The target is the flagellar secretion chaperone FliS from Gammaproteobacteria: MFTEESGFDAYQQVDVEAQAAAASPYQLVLMLIEGFLDTLTRAEGHMEAKRFKEKGEAIARCLDIIGGLNSALDMERGGEMAEQMNRLYDFCSLRLFEASTGNDATKLAEVREVMTNIQEGWKNFGVAHGNN

The starting binder is a 122-residue nanobody: QVQLQESGGGSVQAGGSLTLSCAASGYTYSIKLMGWFRQAPGKENEGVAAISLSLGLTTYADSVKGRFTISRDNAKDTVYLRMNSLKPEDTAIYYCASSTRPGAPWEEFDYWGQGTQVTVSS

This is the structural model for those sequences.
């Protein structure tokens, strides 16, 4: 019998945490982006259903993930790429809050597009460099 | 229940500055969002700026970006709208509004003040 909390939620939390503990820095970034995109999908559903408290909580989790990705950038060694990533993460953070206040799914779609492009770039980098 | 009281409105010449304040009272611990709205004569009410009290994030209408700043006083249940480089088209009644739902969109803010007039003359 499943608990009042969804068994799927508990399983996902444990699974992500275990993967993070064993993952390389490269794989950790990919797992965070995947978690972001999953959470963004939940926010989209809450927005459509007018569950504004749940939408706000999902948006806050998205912002936490982006904040972590942004703070991990090595601005001193990363050069123009780190600066570009910083600007993309700042853009996504602003668009997420704007999307929430405007109840505007098109702004969530813009954020999804940016993060998907970043994810693809990281996947391609990992293939070229041996998944490090 | 939440009550909101605006102050700081008035008349100013173009290029001038004003700061509006909005004091919240009542069940203020439940407030998650606060924002400023304006209604010019013959126009629809529009969102101007909003702040998430839990996240500290702010957003602005395109027409006021770079000129207006929303901020809060953490020691008081008060938010401010600092309006710089005012233009005649900023003339409107400005309303403070709040929501207890952190994800509330502009149209679903729960509590509203009575409004304060801002007039910008050329």
């Amino acid at each position: 019998m499943f608990t009042e909390e969804s068994g799927f939620d508990a399983y996902q939390q444990v699974d992500v945490e275990a993967q993070a503990a064993a993952a390389s820095p490269y794989q950790l970034v990919l797992m965070l982006i995947e978690g972001f995109l999953d959470t963004l999908t939940r926010a989209e559903g809450h927005m459509e259903a007018k569950r504004f408290k749940e939408k706000g909580e999902a948006i806050a989790r998205c912002l936490d993930i982006i904040g972590g990705l942004n703070s991990a950038l090595d601005m001193e060694r990363g050069g123009e790429m780190a600066e570009q990533m910083n600007r993309l993460y700042d853009f996504c953070s602003l668009r997420l809050f704007e999307a929430s206040t405007g109840n505007d799914a098109t702004k969530l779609a813009e954020v999804r597009e940016v993060m998907t492009n970043i994810q693809e770039g990281w996947k391609n980098f990992g293939v070229a460099h041996g998944n490090n | 229940q939440v009550q909101l009281q605006e102050s700081g409105g008035g008349s100013v010449q173009a290029g001038g500055s004003l700061t509006l304040s909005c004091a919240a009272s009542g069940y203020t611990y439940s407030i998650k969002l606060m924002g400023w709205f304006r209604q010019a004569p013959g126009k629809e009410n529009e969102g101007v700026a909003a702040i998430s009290l839990s996240l500290g994030l702010t957003t602005y209408a395109d027409s006021v970006k770079g000129r207006f700043t929303i901020s809060r006083d953490n020691a008081k249940d008060t938010v401010y709208l600092r309006m710089n480089s005012l233009k005649p088209e900023d003339t409107a009644i400005y309303y403070c509004a709040s929501s207890t739902r952190p994800g509330a969109p502009w149209e679903e803010f729960d509590y509203w003040g009575q409004g304060t007039q801002v007039t910008v003359s050329s």

The site is a mostly helical surface of FliS. The nanobody's Leu33, in CDR1, and Ser52, Leu57 and Thr59, in CDR2, gather around target Phe97, while CDR3 reaches target Phe52, Lys55, Gly56, Thr101 and Asn103. Numbering runs sequentially along each chain, not by an antibody scheme. Every structure and outcome here is a model's prediction, with nothing measured at the bench. Each mutant is compared with the baseline, the best design so far.

Is T58F/P105L tolerated without loss of predicted affinity? No, predicted affinity falls. Binder Thr58 only grazes target Leu94 and Phe97, while binder Pro105 rests against target Phe52 and Asn103. With both enlarged, the model cannot place the nanobody reliably, and either swap could be responsible.

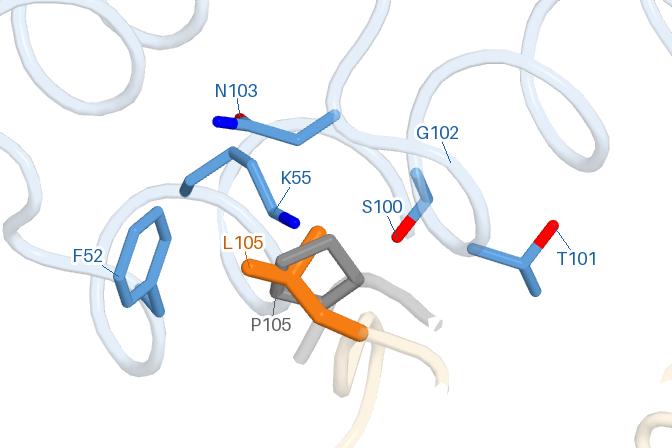
P105L near target Phe52 and Asn103, with the old side chain gray, the new one orange and target residues blue. The close-ups each come from a single predicted structure, whose polar contacts are dashed; the text goes by what most predictions agree on, which may be fewer bonds.

For someone weighing an order, does A50D/G103D/P105A look better or worse? Worse; modelled binding drops. Binder Ala50 skims target Phe97 and Thr101, and binder Gly103 makes a backbone hydrogen bond to target Lys55. The mutant has no dependable binding position. Partly burying the new aspartates may be costly, though trimming binder Pro105 could also matter.

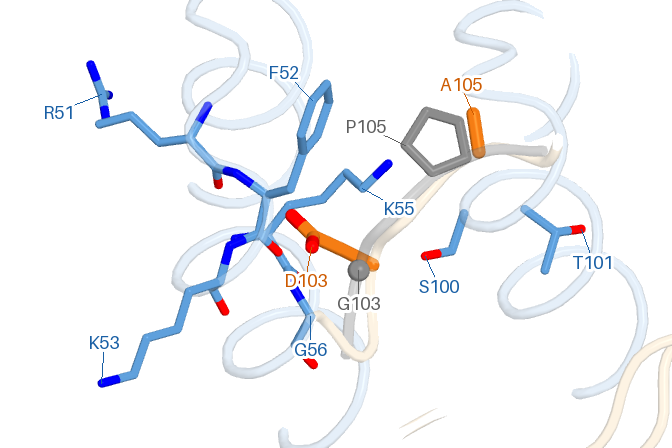
G103D/P105A overlaid on the baseline pose, near target Phe52, Lys55 and Gly56.

Is L55I/L57Y predicted to be the better binder? No, it is predicted to be worse. In CDR2, Leu55 brushes target Leu63, and Leu57 sits against target Leu63 and Phe97. Isoleucine branches closer to the backbone and tyrosine adds bulk, so shape may be the problem, but the mutant's placement is too uncertain to tell.

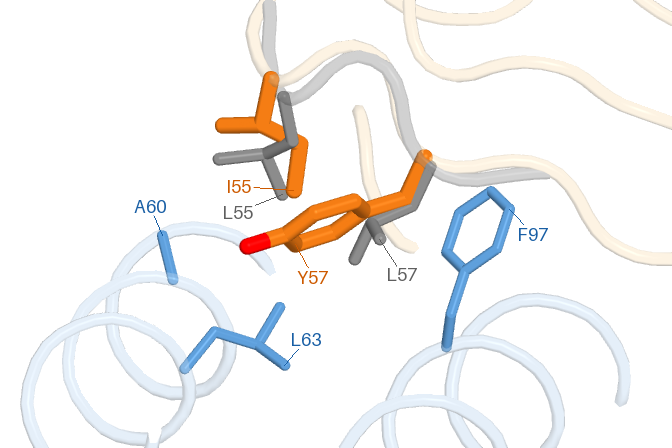
L55I/L57Y overlaid on the baseline pose, near target Leu63 and Phe97.

Would G103F hurt the modelled grip? No, it is predicted to improve it greatly. Glycine offers only its backbone hydrogen bond to target Lys55. Binder Phe103 nestles against target Gly56, Ile59, Ala60, Leu63 and Phe97, and its backbone bonds to target Ser100 instead. The ring probably helps by covering a hydrophobic patch that glycine, with no side chain, cannot fill. G103F becomes the baseline.

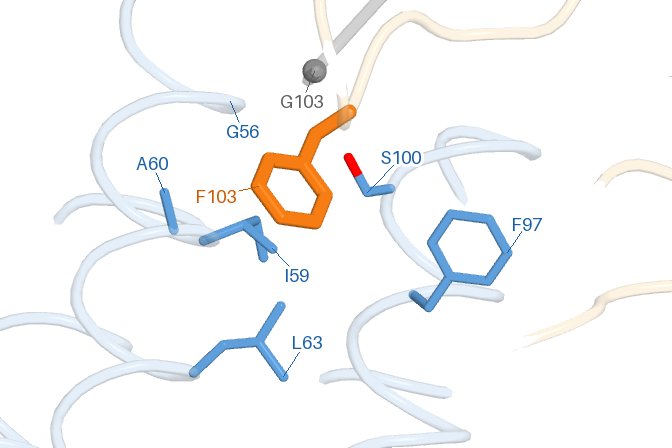
G103F among target Ile59, Ala60, Leu63 and Phe97, with the old binder overlaid on the new pose.

How does F103G/P105D/W106F compare with this baseline? It is computed to bind more weakly. Binder Gly103 has backbone bonds to target Lys55 and Ser100, but the ring's packing is gone, the likeliest cause. Binder Asp105 leaves target Phe52 for Thr101 and Asn103, hydrogen bonding to the latter. Binder Phe106 preserves tryptophan's packing and backbone bond with target Thr101, and binder Leu55 picks up target Leu63, without making up the difference.

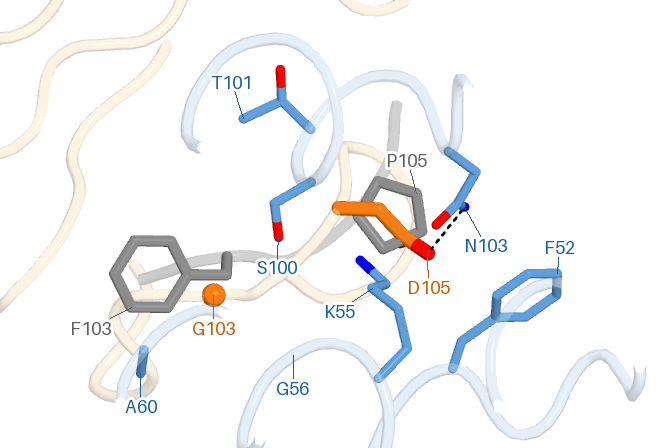
F103G/P105D near target Phe52, Lys55, Ser100 and Asn103.

Does L57W/T58L bind FliS more tightly in the model? No, predicted binding is far weaker. In the current baseline, binder Leu57 lies against target Ser93 and Phe97, with binder Thr58 at the fringe. Tryptophan may be too large for that space, though no reliable complex emerges to show it.

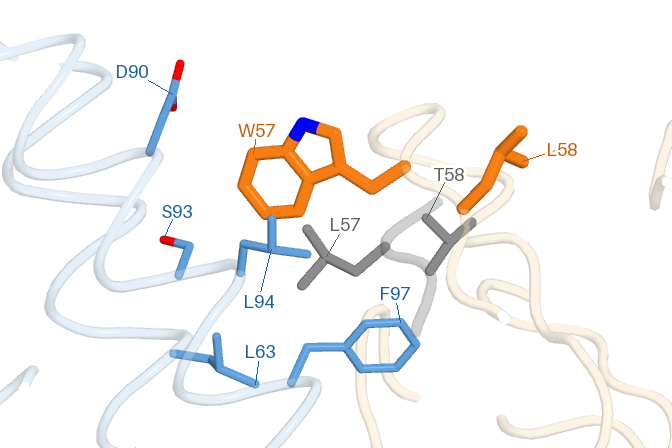
L57W/T58L near target Ser93, Leu94 and Phe97.

Can the binder take L33A/L57F/E108D without losing computed affinity? No, it loses a great deal in the model. Binder Leu33 and Leu57 both touch target Phe97, and Glu108, in CDR3, leans on target Phe52. Shortening two side chains while enlarging another plausibly spoils the fit, and the mutant finds no convincing position.

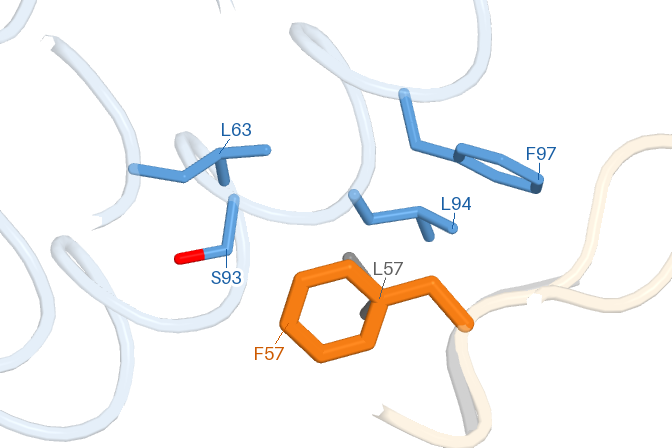
L57F overlaid on the baseline pose, near target Ser93 and Phe97.

Would I51W/L57W/P105L be a better or worse order than the baseline? Much worse; expected binding drops sharply and the docking becomes uncertain. Ile51, in CDR2, hardly reaches target Phe97, while binder Leu57 and Pro105 cover target Phe97 and Phe52 respectively. Both L57W and P105L have appeared in earlier losses, but never alone, so crowding remains a guess.

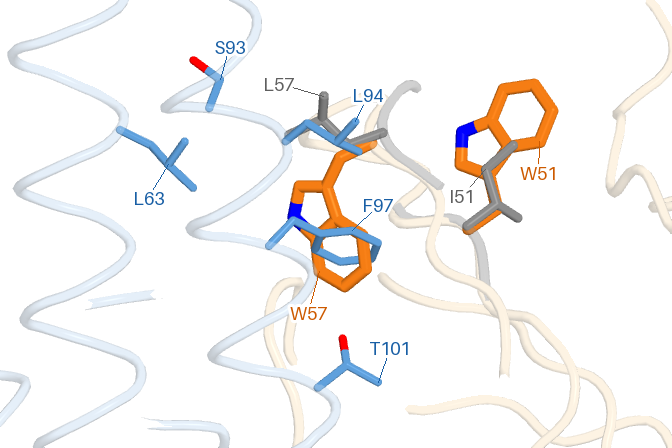
I51W/L57W overlaid on the baseline pose, near target Ser93, Phe97 and Thr101.

Does the model rate L33R/W106Y the better binder? No, it is predicted to be far worse, with no trustworthy arrangement. Binder Leu33 contacts target Phe97, and binder Trp106 lies on target Thr101, bonding backbone to backbone. A long, positive arginine may fit poorly here, although the smaller ring of tyrosine could share the blame.

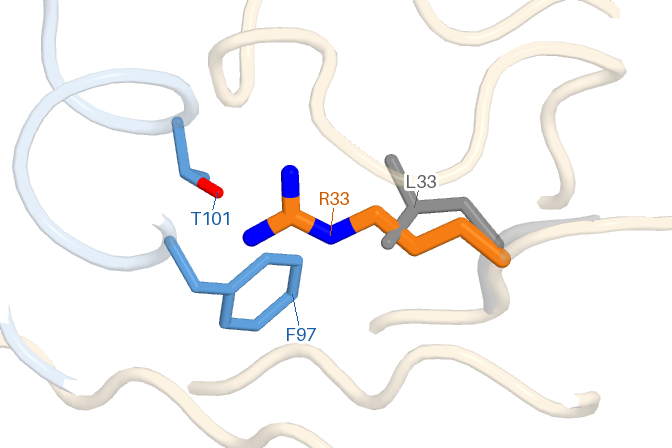
L33R overlaid on the baseline pose, near target Phe97 and Thr101.

Would E108R loosen the predicted hold on FliS? Yes, it greatly weakens modelled binding. Binder Glu108 rests on target Phe52, and this swap alone leaves the model unsure where the nanobody sits. Reversing the charge near target Lys55 might be unfavorable, but the packing contact does not itself explain so large an effect.

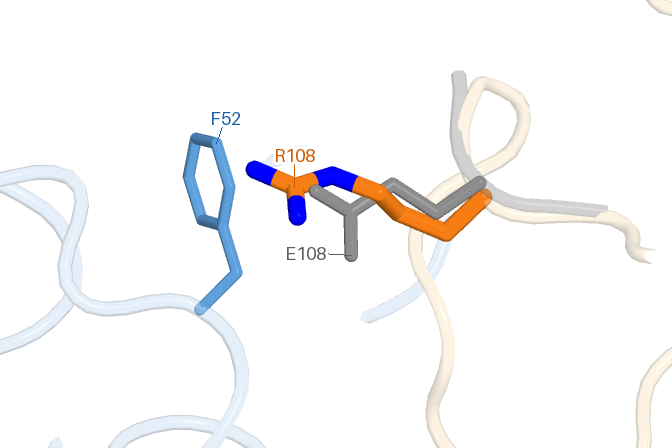
E108R overlaid on the baseline pose, beside target Phe52.

How does S52Y/L57E/F103L bind relative to the baseline? Far more weakly, by prediction. Binder Ser52 and Leu57, both against target Phe97, gain bulk and charge respectively, while binder Phe103 loses its aromatic ring. Any of these could disturb the hydrophobic center, and the new contacts cannot be read with confidence.

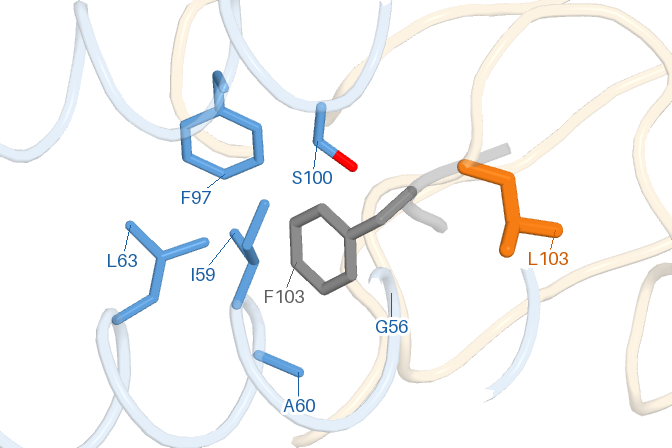
F103L near target Ile59, Ala60, Leu63 and Phe97.

Is T58A/F103Y/P105Q expected to bind more tightly? No, predicted binding is essentially unchanged, so the baseline stays. Binder Tyr103 keeps the backbone bond to target Ser100 and phenylalanine's packing partners, except target Gly56. Binder Gln105 still meets target Phe52, and binder Ala58 remains peripheral. This suggests that either ring serves at binder position 103, and that proline is not essential at 105.

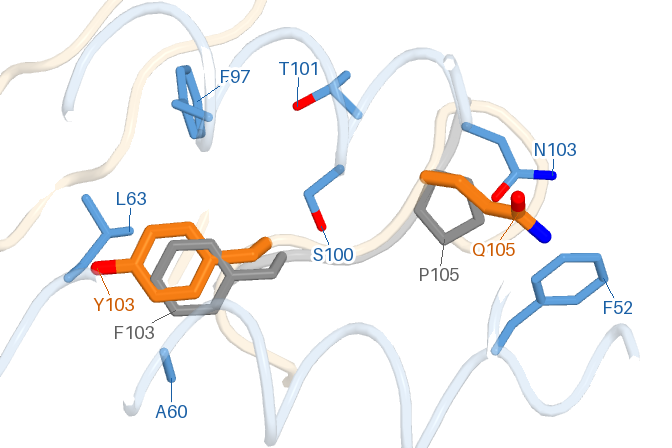
F103Y/P105Q near target Phe52, Leu63, Phe97 and Ser100.

Is L33E/S52D tolerated with its modelled affinity intact? Yes, and predicted affinity even improves. Both acidic side chains still lie against target Phe97. Elsewhere, binder Leu55 and Leu57 gain packing with target Leu63, and binder Phe103 adds a backbone bond to target Lys55. Carboxylates can sit favorably at an aromatic ring's edge, but the gain may instead reflect a subtle reseating of the loops. Both swaps join the baseline.

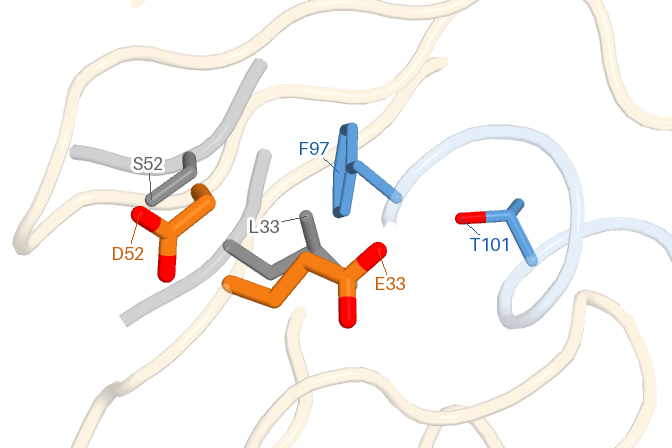
L33E/S52D near target Phe97 and Thr101.

As a candidate to order, is S99V/A104V/D110E better or worse? Better; computed binding improves. In CDR3, positions 99 and 110 make no lasting target contact before or after, and 104 only brushes target Lys55, Ser100 and Thr101 either way. The contacts do not explain the gain, though the valines might steady the loop. All three swaps carry forward.

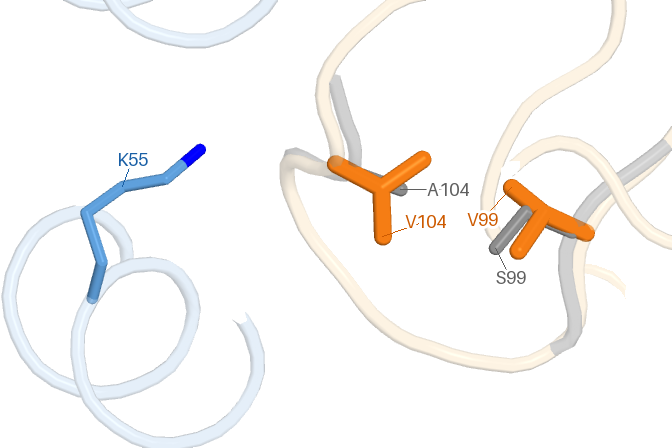
S99V/A104V with target Lys55.

Is F103E/V104T/W106Q predicted to beat the baseline? No, it is predicted to be far worse, and no credible complex forms. Glutamate puts a charge where binder Phe103 covers the hydrophobic patch, and glutamine removes the ring lying on target Thr101. Both are likelier causes than the change at peripheral binder Val104, but none is isolated.

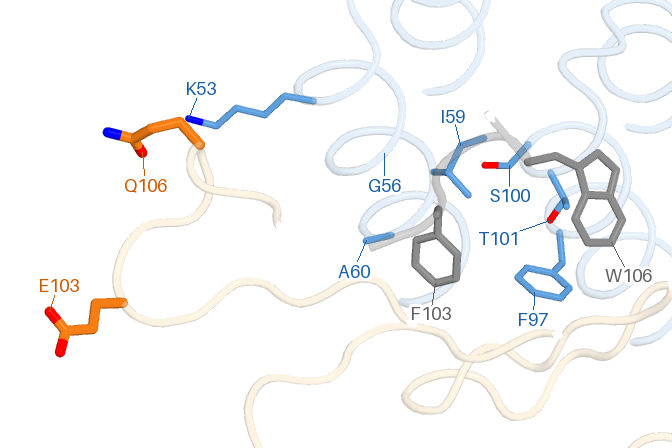
F103E/W106Q overlaid on the baseline pose, near target Ile59, Phe97 and Thr101.

The best design overall carries L33E/S52D/S99V/G103F/A104V/D110E. Its interface is modelled confidently, and it is predicted to bind far better than the start.

Its sequence is: QVQLQESGGGSVQAGGSLTLSCAASGYTYSIKEMGWFRQAPGKENEGVAAIDLSLGLTTYADSVKGRFTISRDNAKDTVYLRMNSLKPEDTAIYYCASVTRPFVPWEEFEYWGQGTQVTVSS

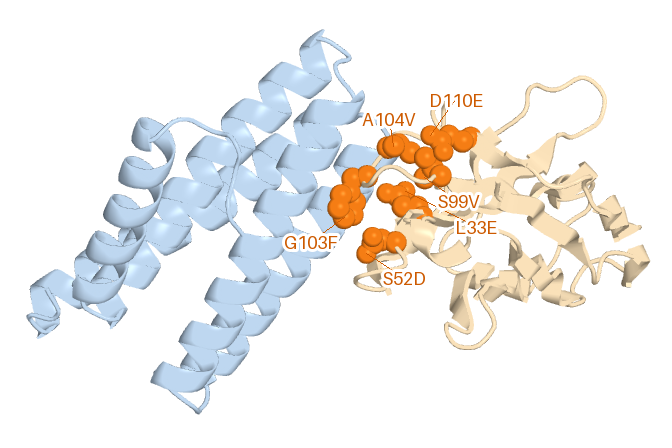
The final complex, with FliS pale blue, the nanobody pale orange and side chains that differ from the start as orange spheres.

What does FliS want from a binder? The predictions most clearly favor phenylalanine, or probably tyrosine, at binder position 103, covering target Ile59, Ala60, Leu63 and Phe97. Around it, they favor the binder pair Glu33 and Asp52 beside target Phe97, and leucines at binder 55 and 57 against target Leu63. Binder Thr59, never varied, spans target Phe97, Glu98 and Thr101. Binder Trp106 holds target Thr101, while binder Pro105 and Glu108 meet target Phe52, with glutamine apparently acceptable at 105. Binder Val99, Val104 and Glu110 are favored as a group.

The predictions argue directly against arginine at binder 108 and glycine at 103. More tentatively, since these swaps come bundled with others, they disfavor aromatic bulk or glutamate at binder 57, alanine or arginine at 33, leucine or glutamate at 103, and leucine at 105.